# Reading a Nanobody Interface, Mutation by Mutation

A histidine on a helix sits amid the residues our starting nanobody touches, with neighboring loops and strands completing the site. The target is an antibiotic biosynthesis monooxygenase from an Alphaproteobacteria bacterium.

Target sequence: MSCVHTAHLVLKPECIERFKARIRKHAEMCLHVEDGCLDFRTFQDREDPTRFMMFEVYADKDADTVHRNTPHFKQLRGEIDEWVTEREWWFWEEFSET

Starting nanobody: QVQLQESGGGLVQTGGSLRLSCKASGRINDRFLFAWSRQAPGKQREFVASIKRSDGDTYYSGSVKGRFTVSRDNAKETVYLQMNDLKPEDSAVYYCAAKEIGVIVRPGEKPIYWGRGTQVTVSS

Here is the predicted structure of the unmutated complex.
């Protein structure tokens, strides 16, 4: 069963353009390199340019665990953590038919 | 469903070249991403290269970048891996994989499809 996450970040204003470029590279790498990454899309809030949401889909819980332990995930976190002022992570289940 | 059949493996000398093919059949659409992975004895499977069916966008692992080229022929539903300047450490079983990206996997469908693999052996 697919795992759906949303990550909600607030960036320092001076880091917005660097973050946009960096997260785009990360999204492409996840989609290509991780067998279990099925979607990785990024969104910027319509009114507050410092607010971002990443929508991520993984094949299952194991694929989700693999993602968090990849070297490229760890490298991203090491680079962006000082740019981020707020972080919240939500986990979703599709409520519908089976 | 999707089925994948690799071919083109074999024995080659260091510095040589091989071209692998992956023939895909079944329900394939433009949201599919195809990838090559490889596994040497006693090691974990590792990513080699990938290509999007829709626009041909490619990605390479650092160990093969500059030496390997992935390409596709959508009319034949075939993905290729051209391997040049081969080294003994490239010896492995090479697997083709396919996944549909940008969608939630429906009941009864697999998130990832794998071929049976083809052996590549690079001698000194």
């Amino acid at each position: 069963m697919s795992c759906v996450h949303t990550a909600h970040l607030v960036l320092k204003p001076e880091c917005i353009e660097r973050f946009k470029a960096r997260i785009r590279k990360h999204a492409e790498m996840c989609l290509h390199v991780e067998d279990g990454c099925l979607d990785f899309r990024t969104f910027q809030d319509r009114e507050d340019p410092t607010r971002f949401m990443m929508f991520e889909v993984y094949a299952d819980k194991d694929a989700d665990t693999v993602h968090r332990n990849t070297p490229h995930f760890k490298q991203l976190r090491g680079e962006i953590d000082e740019w981020v002022t707020e972080r919240e992570w939500w986990f979703w289940e599709e409520f519908s038919e089976t | 469903q999707v089925q994948l059949q690799e071919s083109g493996g074999g024995l080659v000398q260091t510095g040589g070249s091989l071209r692998l093919s992956c023939k895909a059949s079944g329900r394939i659409n433009d949201r599919f991403l195809f990838a090559w992975s490889r596994q040497a004895p006693g090691k974990q499977r590792e990513f080699v290269a990938s290509i999007k069916r829709s626009d041909g966008d490619t990605y390479y692992s650092g160990s093969v970048k500059g030496r390997f080229t992935v390409s596709r022929d959508n009319a034949k539903e075939t993905v290729y891996l051209q391997m040049n300047d081969l080294k003994p450490e490239d010896s492995a079983v090479y697997y083709c994989a396919a996944k549909e990206i940008g969608v939630i996997v429906r009941p009864g469908e697999k998130p990832i499809y794998w071929g049976r693999g083809t052996q590549v052996t690079v001698s000194s």

All structures and binding outcomes here are predictions from computer models, not measurements. Each trial mutates the template, the best design so far. Numbering runs sequentially along each chain rather than following an antibody scheme.

## 1. What does Pro107Leu/Pro111Leu/Ile112Ser do?

In the binder's CDR3 loop, Pro107 has no steady contact, Pro111 rests on the target's Ala59, and Ile112 on its Asp35. The predicted effect is strongly negative, with no reliable pose. Replacing both prolines may loosen the loop, though the mutations cannot be judged separately here.

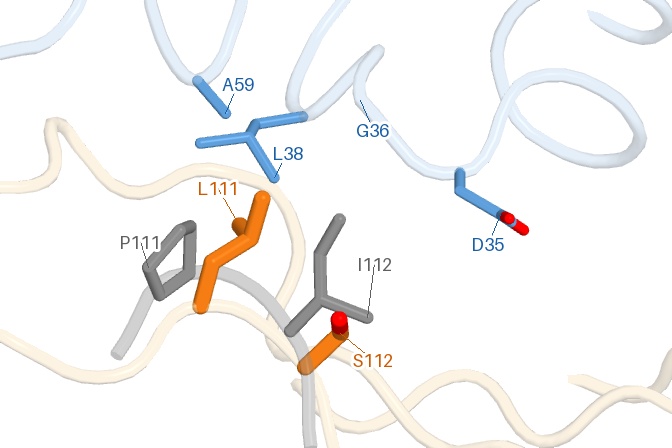
Pro111Leu/Ile112Ser near target Asp35, Leu38 and Ala59, with old side chains gray, new ones orange and target residues blue. Throughout, dashed lines are the polar contacts of just the one model drawn; some don't hold up in repeat predictions, and the text doesn't count them.

## 2. How does Lys52Met/Asp57Lys/Tyr59Asn fare?

These CDR2 residues all touch that histidine, the target's His32. Lys52 also forms a salt bridge with target Glu28, Asp57 sits near that like charge, and Tyr59 covers target Met29 and Val33. Predicted binding is far weaker, and the placement is uncertain. Losing the salt bridge and aromatic ring may outweigh any relief of repulsion.

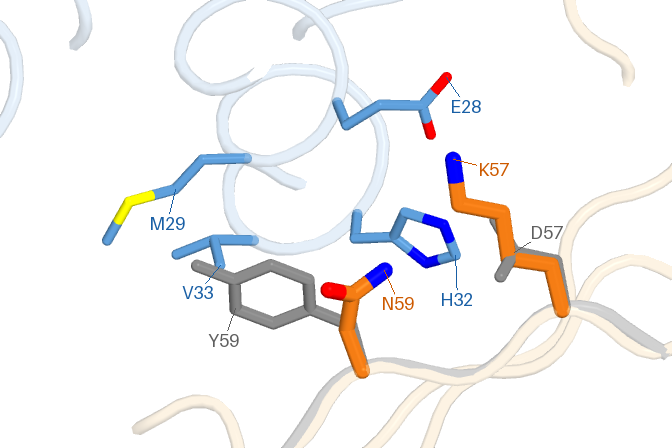
Tyr59Asn/Asp57Lys overlaid on the template's pose, by target Glu28, Met29, His32 and Val33.

## 3. What happens with Ser50Arg?

Ser50, in CDR2, hydrogen-bonds to the target's His32. The mutant is predicted to bind much worse and finds no convincing pose. Arginine is probably too long for a spot so close to the histidine.

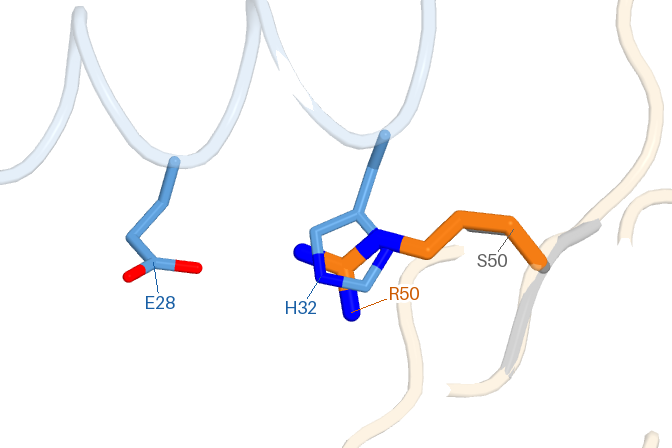
Ser50Arg overlaid on the template's pose, by target Glu28 and His32.

## 4. Where does Tyr59Ser/Lys99Asn/Val105Tyr lead?

Tyr59 lies on the target helix. In CDR3, Lys99 hydrogen-bonds to the backbone of target Leu31, Glu34, Asp35 and Cys37, while Val105 grazes target Ser2 and Leu38. Predicted binding is much weaker, without a dependable pose. One possible cause is that asparagine lacks lysine's reach and charge, which suit a cluster of backbone oxygens.

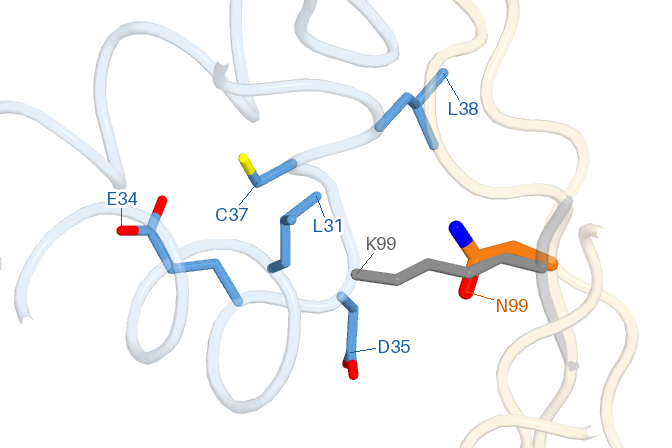
Lys99Asn overlaid on the template's pose, by target Leu31, Glu34, Asp35 and Cys37.

## 5. What comes of Pro107Arg?

Pro107 makes no lasting contact with the target. With arginine, predicted binding is about the same, so the template stays. A salt bridge to target Glu97 appears, but such pairs often gain little when water competes for both charges.

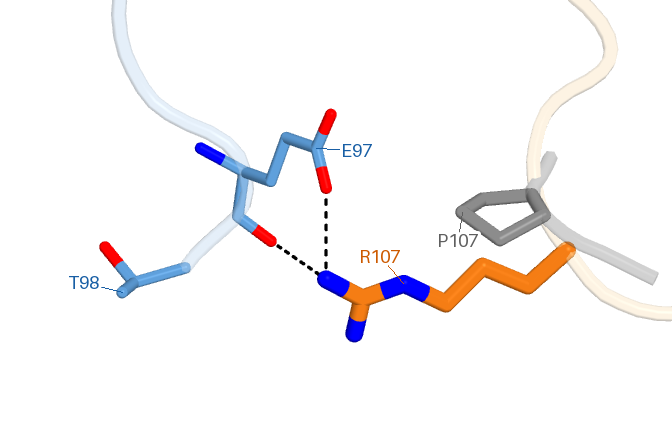
Pro107Arg with target Glu97 and Thr98.

## 6. What does Tyr59Pro change?

Tyr59 spans the target's Met29, His32 and Val33. This variant is predicted to bind more weakly. Proline touches only His32, and although the binder's Ser50 gains a hydrogen bond to that residue's backbone, its Phe47 and Asp57 lose their His32 contacts. A broad ring seems to cover this partly greasy helix face better.

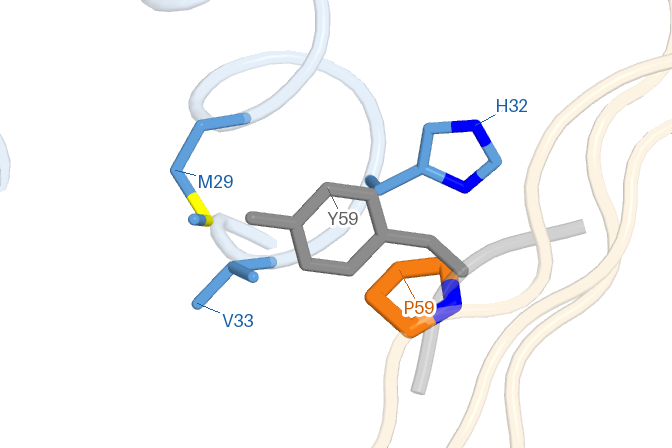
Tyr59Pro with target Met29, His32 and Val33.

## 7. How does Ser50Asp/Tyr59His/Gly102Asp turn out?

Ser50 and Tyr59 meet the target's His32, and CDR3's Gly102 forms a backbone-to-backbone hydrogen bond with its Leu38. The predicted effect is heavily negative, leaving no trustworthy pose. The new acids may be unwelcome at a site already bearing several negative charges.

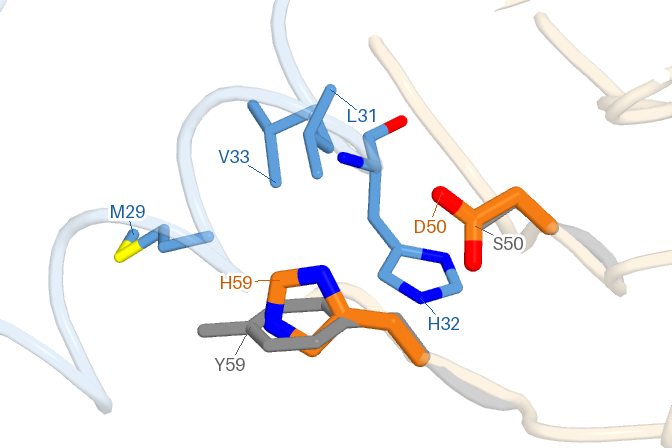
Tyr59His/Ser50Asp overlaid on the template's pose, by target Met29, His32 and Val33.

## 8. What about Ser50His/Tyr59Glu/Pro111Ile?

Ser50 and Tyr59 contact the target helix, and Pro111 its Ala59. The design is predicted to bind far worse, and its position is unresolved. Crowding at binder position 50 and a charge against the target's hydrophobic Met29 and Val33 are both plausible causes.

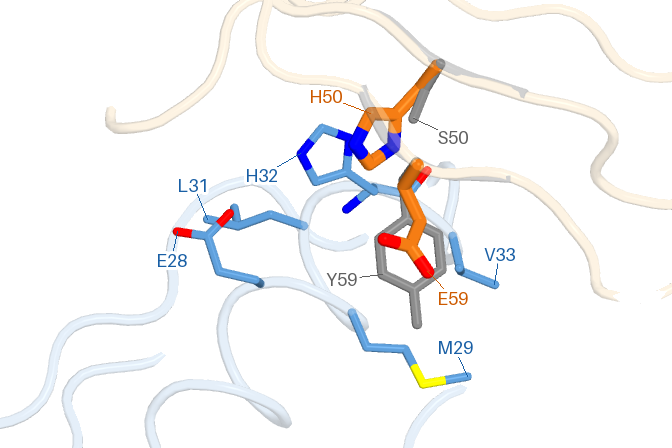
Tyr59Glu/Ser50His overlaid on the template's pose, by target Glu28, Met29, His32 and Val33.

## 9. What follows from Leu33Gly?

The binder's Leu33, in CDR1, presses against the target's His32. Predicted binding is far weaker, with no credible pose. Glycine likely leaves a gap beside the histidine and may also make the binder's backbone floppier.

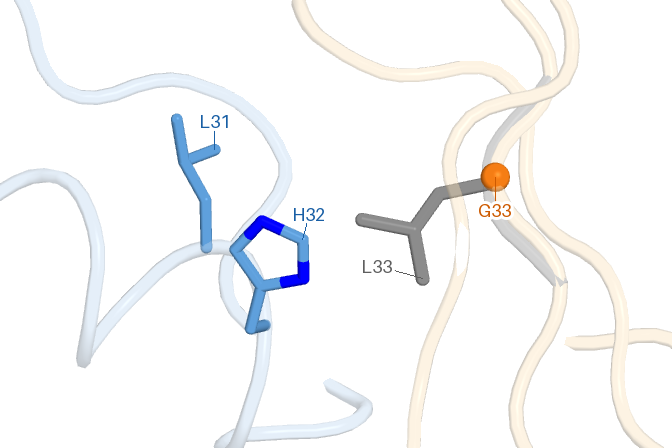
Leu33Gly overlaid on the template's pose, by target Leu31 and His32.

## 10. What does Pro111Leu do alone?

Pro111 sits against the target's Ala59. The predicted effect is negative. Leucine touches target Leu38 instead, and the binder's Ile112 loses contact with target Asp35, suggesting that the new packing does not repay what is lost.

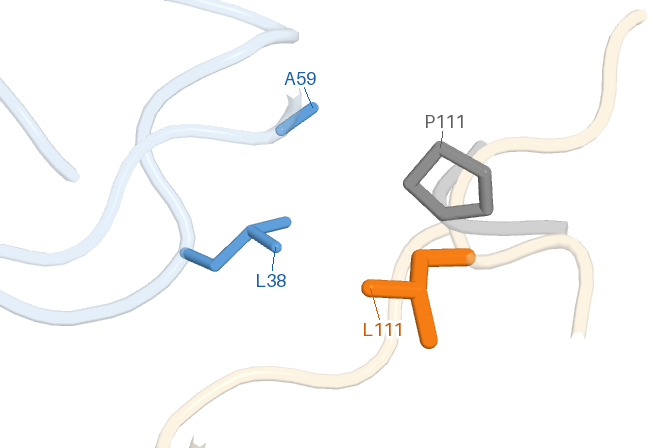
Pro111Leu with target Leu38 and Ala59.

## 11. How does Tyr59Ser/Glu100Gln/Gly102Asp perform?

Tyr59 covers the target helix, while in CDR3 Glu100 brushes target Leu38 and Gly102 bonds to its backbone. The variant is predicted to bind much more weakly and has no settled pose. Serine cannot match the ring's coverage, and aspartate may disturb the backbone pairing; either could contribute.

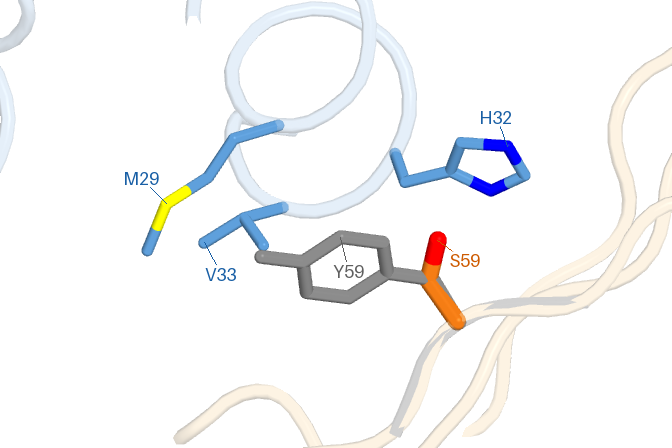
Tyr59Ser overlaid on the template's pose, by target Met29, His32 and Val33.

## 12. What happens with Val103Ile/Val105His/Pro111Tyr?

In CDR3, Val103 skims the target's Leu38, Val105 skims its Ser2 and Leu38, and Pro111 rests on its Ala59. Predicted binding is stronger, and this becomes the template.

Tyr111 covers both Leu38 and Ala59, His105 packs against Leu38 and makes a backbone hydrogen bond to Ser2, and Ile103 lightly touches target Leu38 and Val57. The binder's Lys99 no longer packs against Leu38. Fuller coverage of this hydrophobic patch may explain the gain, though no single mutation can take the credit.

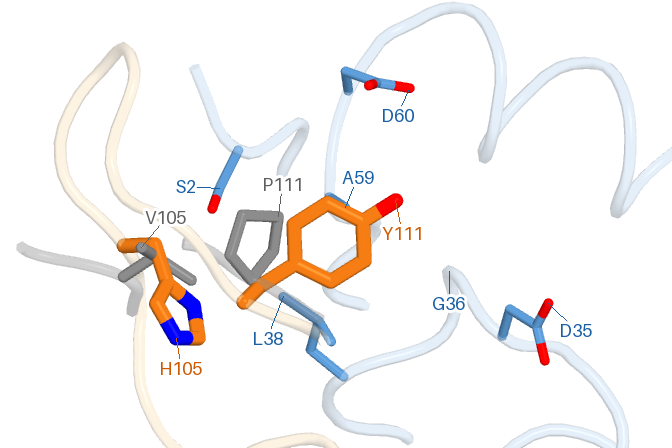
Pro111Tyr/Val105His with target Ser2, Asp35, Leu38 and Ala59.

## 13. What does Ser50Thr change?

Ser50 offers its hydroxyl to the target's His32. With threonine, the binder is predicted to bind far worse. The hydrogen bond survives and packing is added, but the binder's Phe47 and Asp57 lose their His32 contacts. Even an extra methyl group apparently upsets the fit.

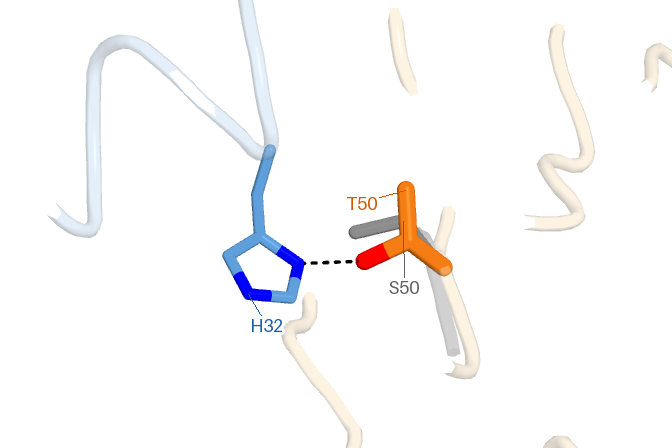
Ser50Thr with target His32.

## 14. Where does Ser50Tyr/Thr58Ala/Ile103Phe lead?

Ser50 bonds to the target's His32, CDR2's Thr58 barely reaches it, and Ile103 grazes target Leu38 and Val57. The predicted effect is sharply negative, and no pose is reliable. Tyrosine at position 50 is a likely culprit, given how arginine and threonine fare there.

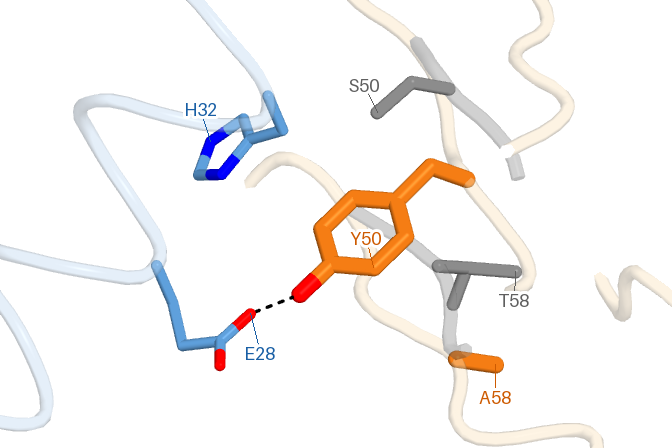
Ser50Tyr/Thr58Ala with target Glu28 and His32.

## 15. How does Leu33Met/Ser50Arg/Gly102Val fare?

The binder's Leu33 and Ser50 contact the target's His32, and Gly102 pairs with its Leu38 backbone. Predicted binding is much weaker, with the docking uncertain. Ser50Arg alone is similarly damaging in trial 3, so this says little about the other mutations.

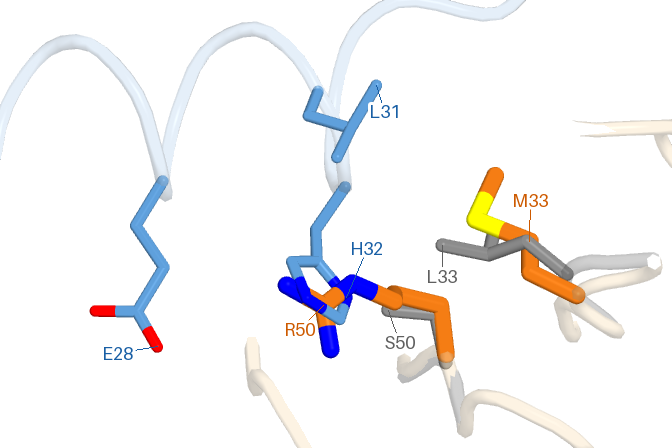
Ser50Arg/Leu33Met overlaid on the template's pose, by target Glu28, Leu31 and His32.

## 16. What comes of Lys99Asn/Glu100Ile/Ile101Thr?

Lys99 bonds to the target backbone where the helix gives way to a loop, Glu100 brushes target Leu38, and Ile101 lies against target Leu31 and Leu38. The design is predicted to bind far more weakly, lacking a convincing pose. Losing lysine's hydrogen bonds and isoleucine's hydrophobic bulk could both matter.

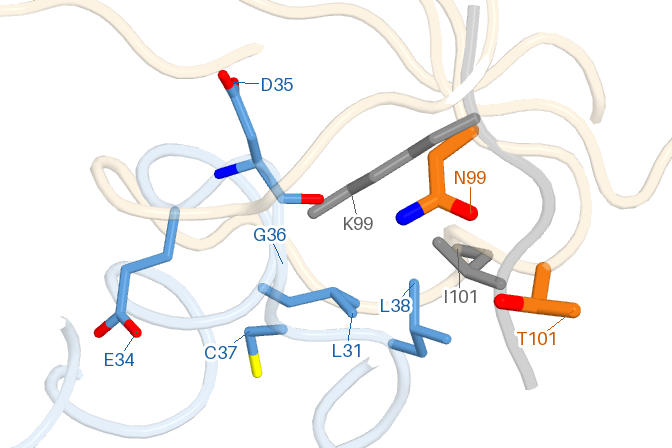
Lys99Asn/Ile101Thr overlaid on the template's pose, by target Leu31, Glu34, Asp35, Cys37 and Leu38.

## 17. What does His105Val do?

His105 makes a backbone hydrogen bond to the target's Ser2 and packs against its Leu38. With the original valine restored, the binder is predicted to bind more tightly, and it becomes the template.

Val105 keeps those contacts, pairs backbone-to-backbone with Ser2 and reaches target Ala59. The binder's Ile104 now touches Ser2 and its Lys99 packs against target Asp35 and Leu38, although its Asp57 loses the hydrogen bond to His32. Valine's compact, branched shape may suit backbone pairing here. The gain in trial 12 therefore seems to come from the other mutations.

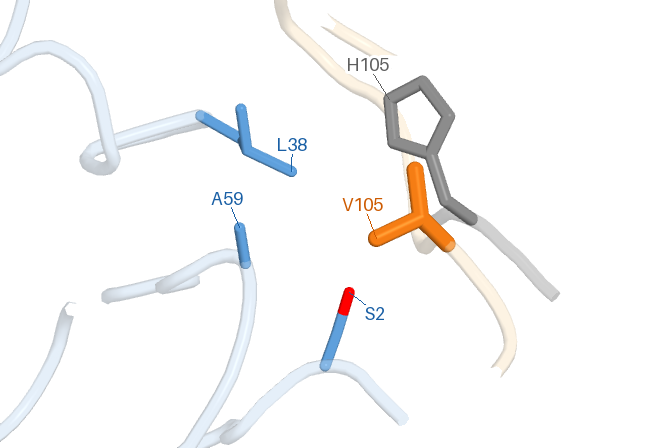
His105Val with target Ser2, Leu38 and Ala59.

## The resulting design

The best design carries Val103Ile/Pro111Tyr, a pair never tested apart. It has a confidently modeled interface and is predicted to bind far better than the starting nanobody.

Final sequence: QVQLQESGGGLVQTGGSLRLSCKASGRINDRFLFAWSRQAPGKQREFVASIKRSDGDTYYSGSVKGRFTVSRDNAKETVYLQMNDLKPEDSAVYYCAAKEIGIIVRPGEKYIYWGRGTQVTVSS

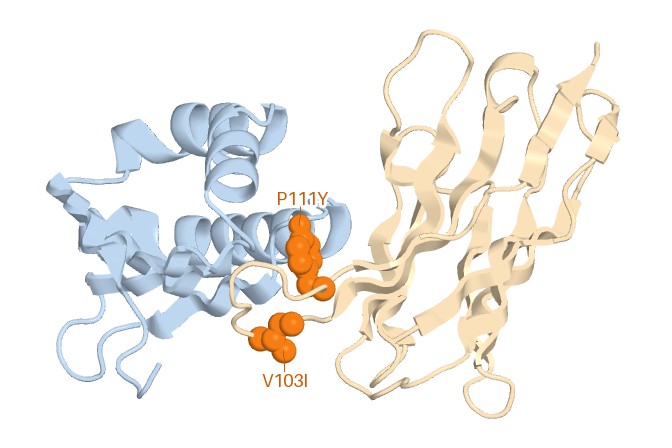
The final complex, with the target pale blue, the binder pale orange and side chains that differ from the start as orange spheres.

## What this target wants

The predictions favor a close fit around the target's His32: a small serine at binder position 50, hydrophobic Leu33 and framework Phe47 alongside, and aromatic Tyr59 across the helix. Enlarging Ser50, even to threonine, or stripping back Leu33 or Tyr59 is disfavored.

In CDR3, they favor keeping the long, positive Lys99 against the target backbone and Gly102 paired with target Leu38, though both are changed only in combinations. The patch around target Leu38, Val57 and Ala59 appears to suit hydrophobic and aromatic cover: Ile103 together with Tyr111, and valine rather than histidine at 105. Greasiness alone is not enough, since leucine at 111 weakens predicted binding, and an added salt bridge from position 107 brings no clear predicted benefit.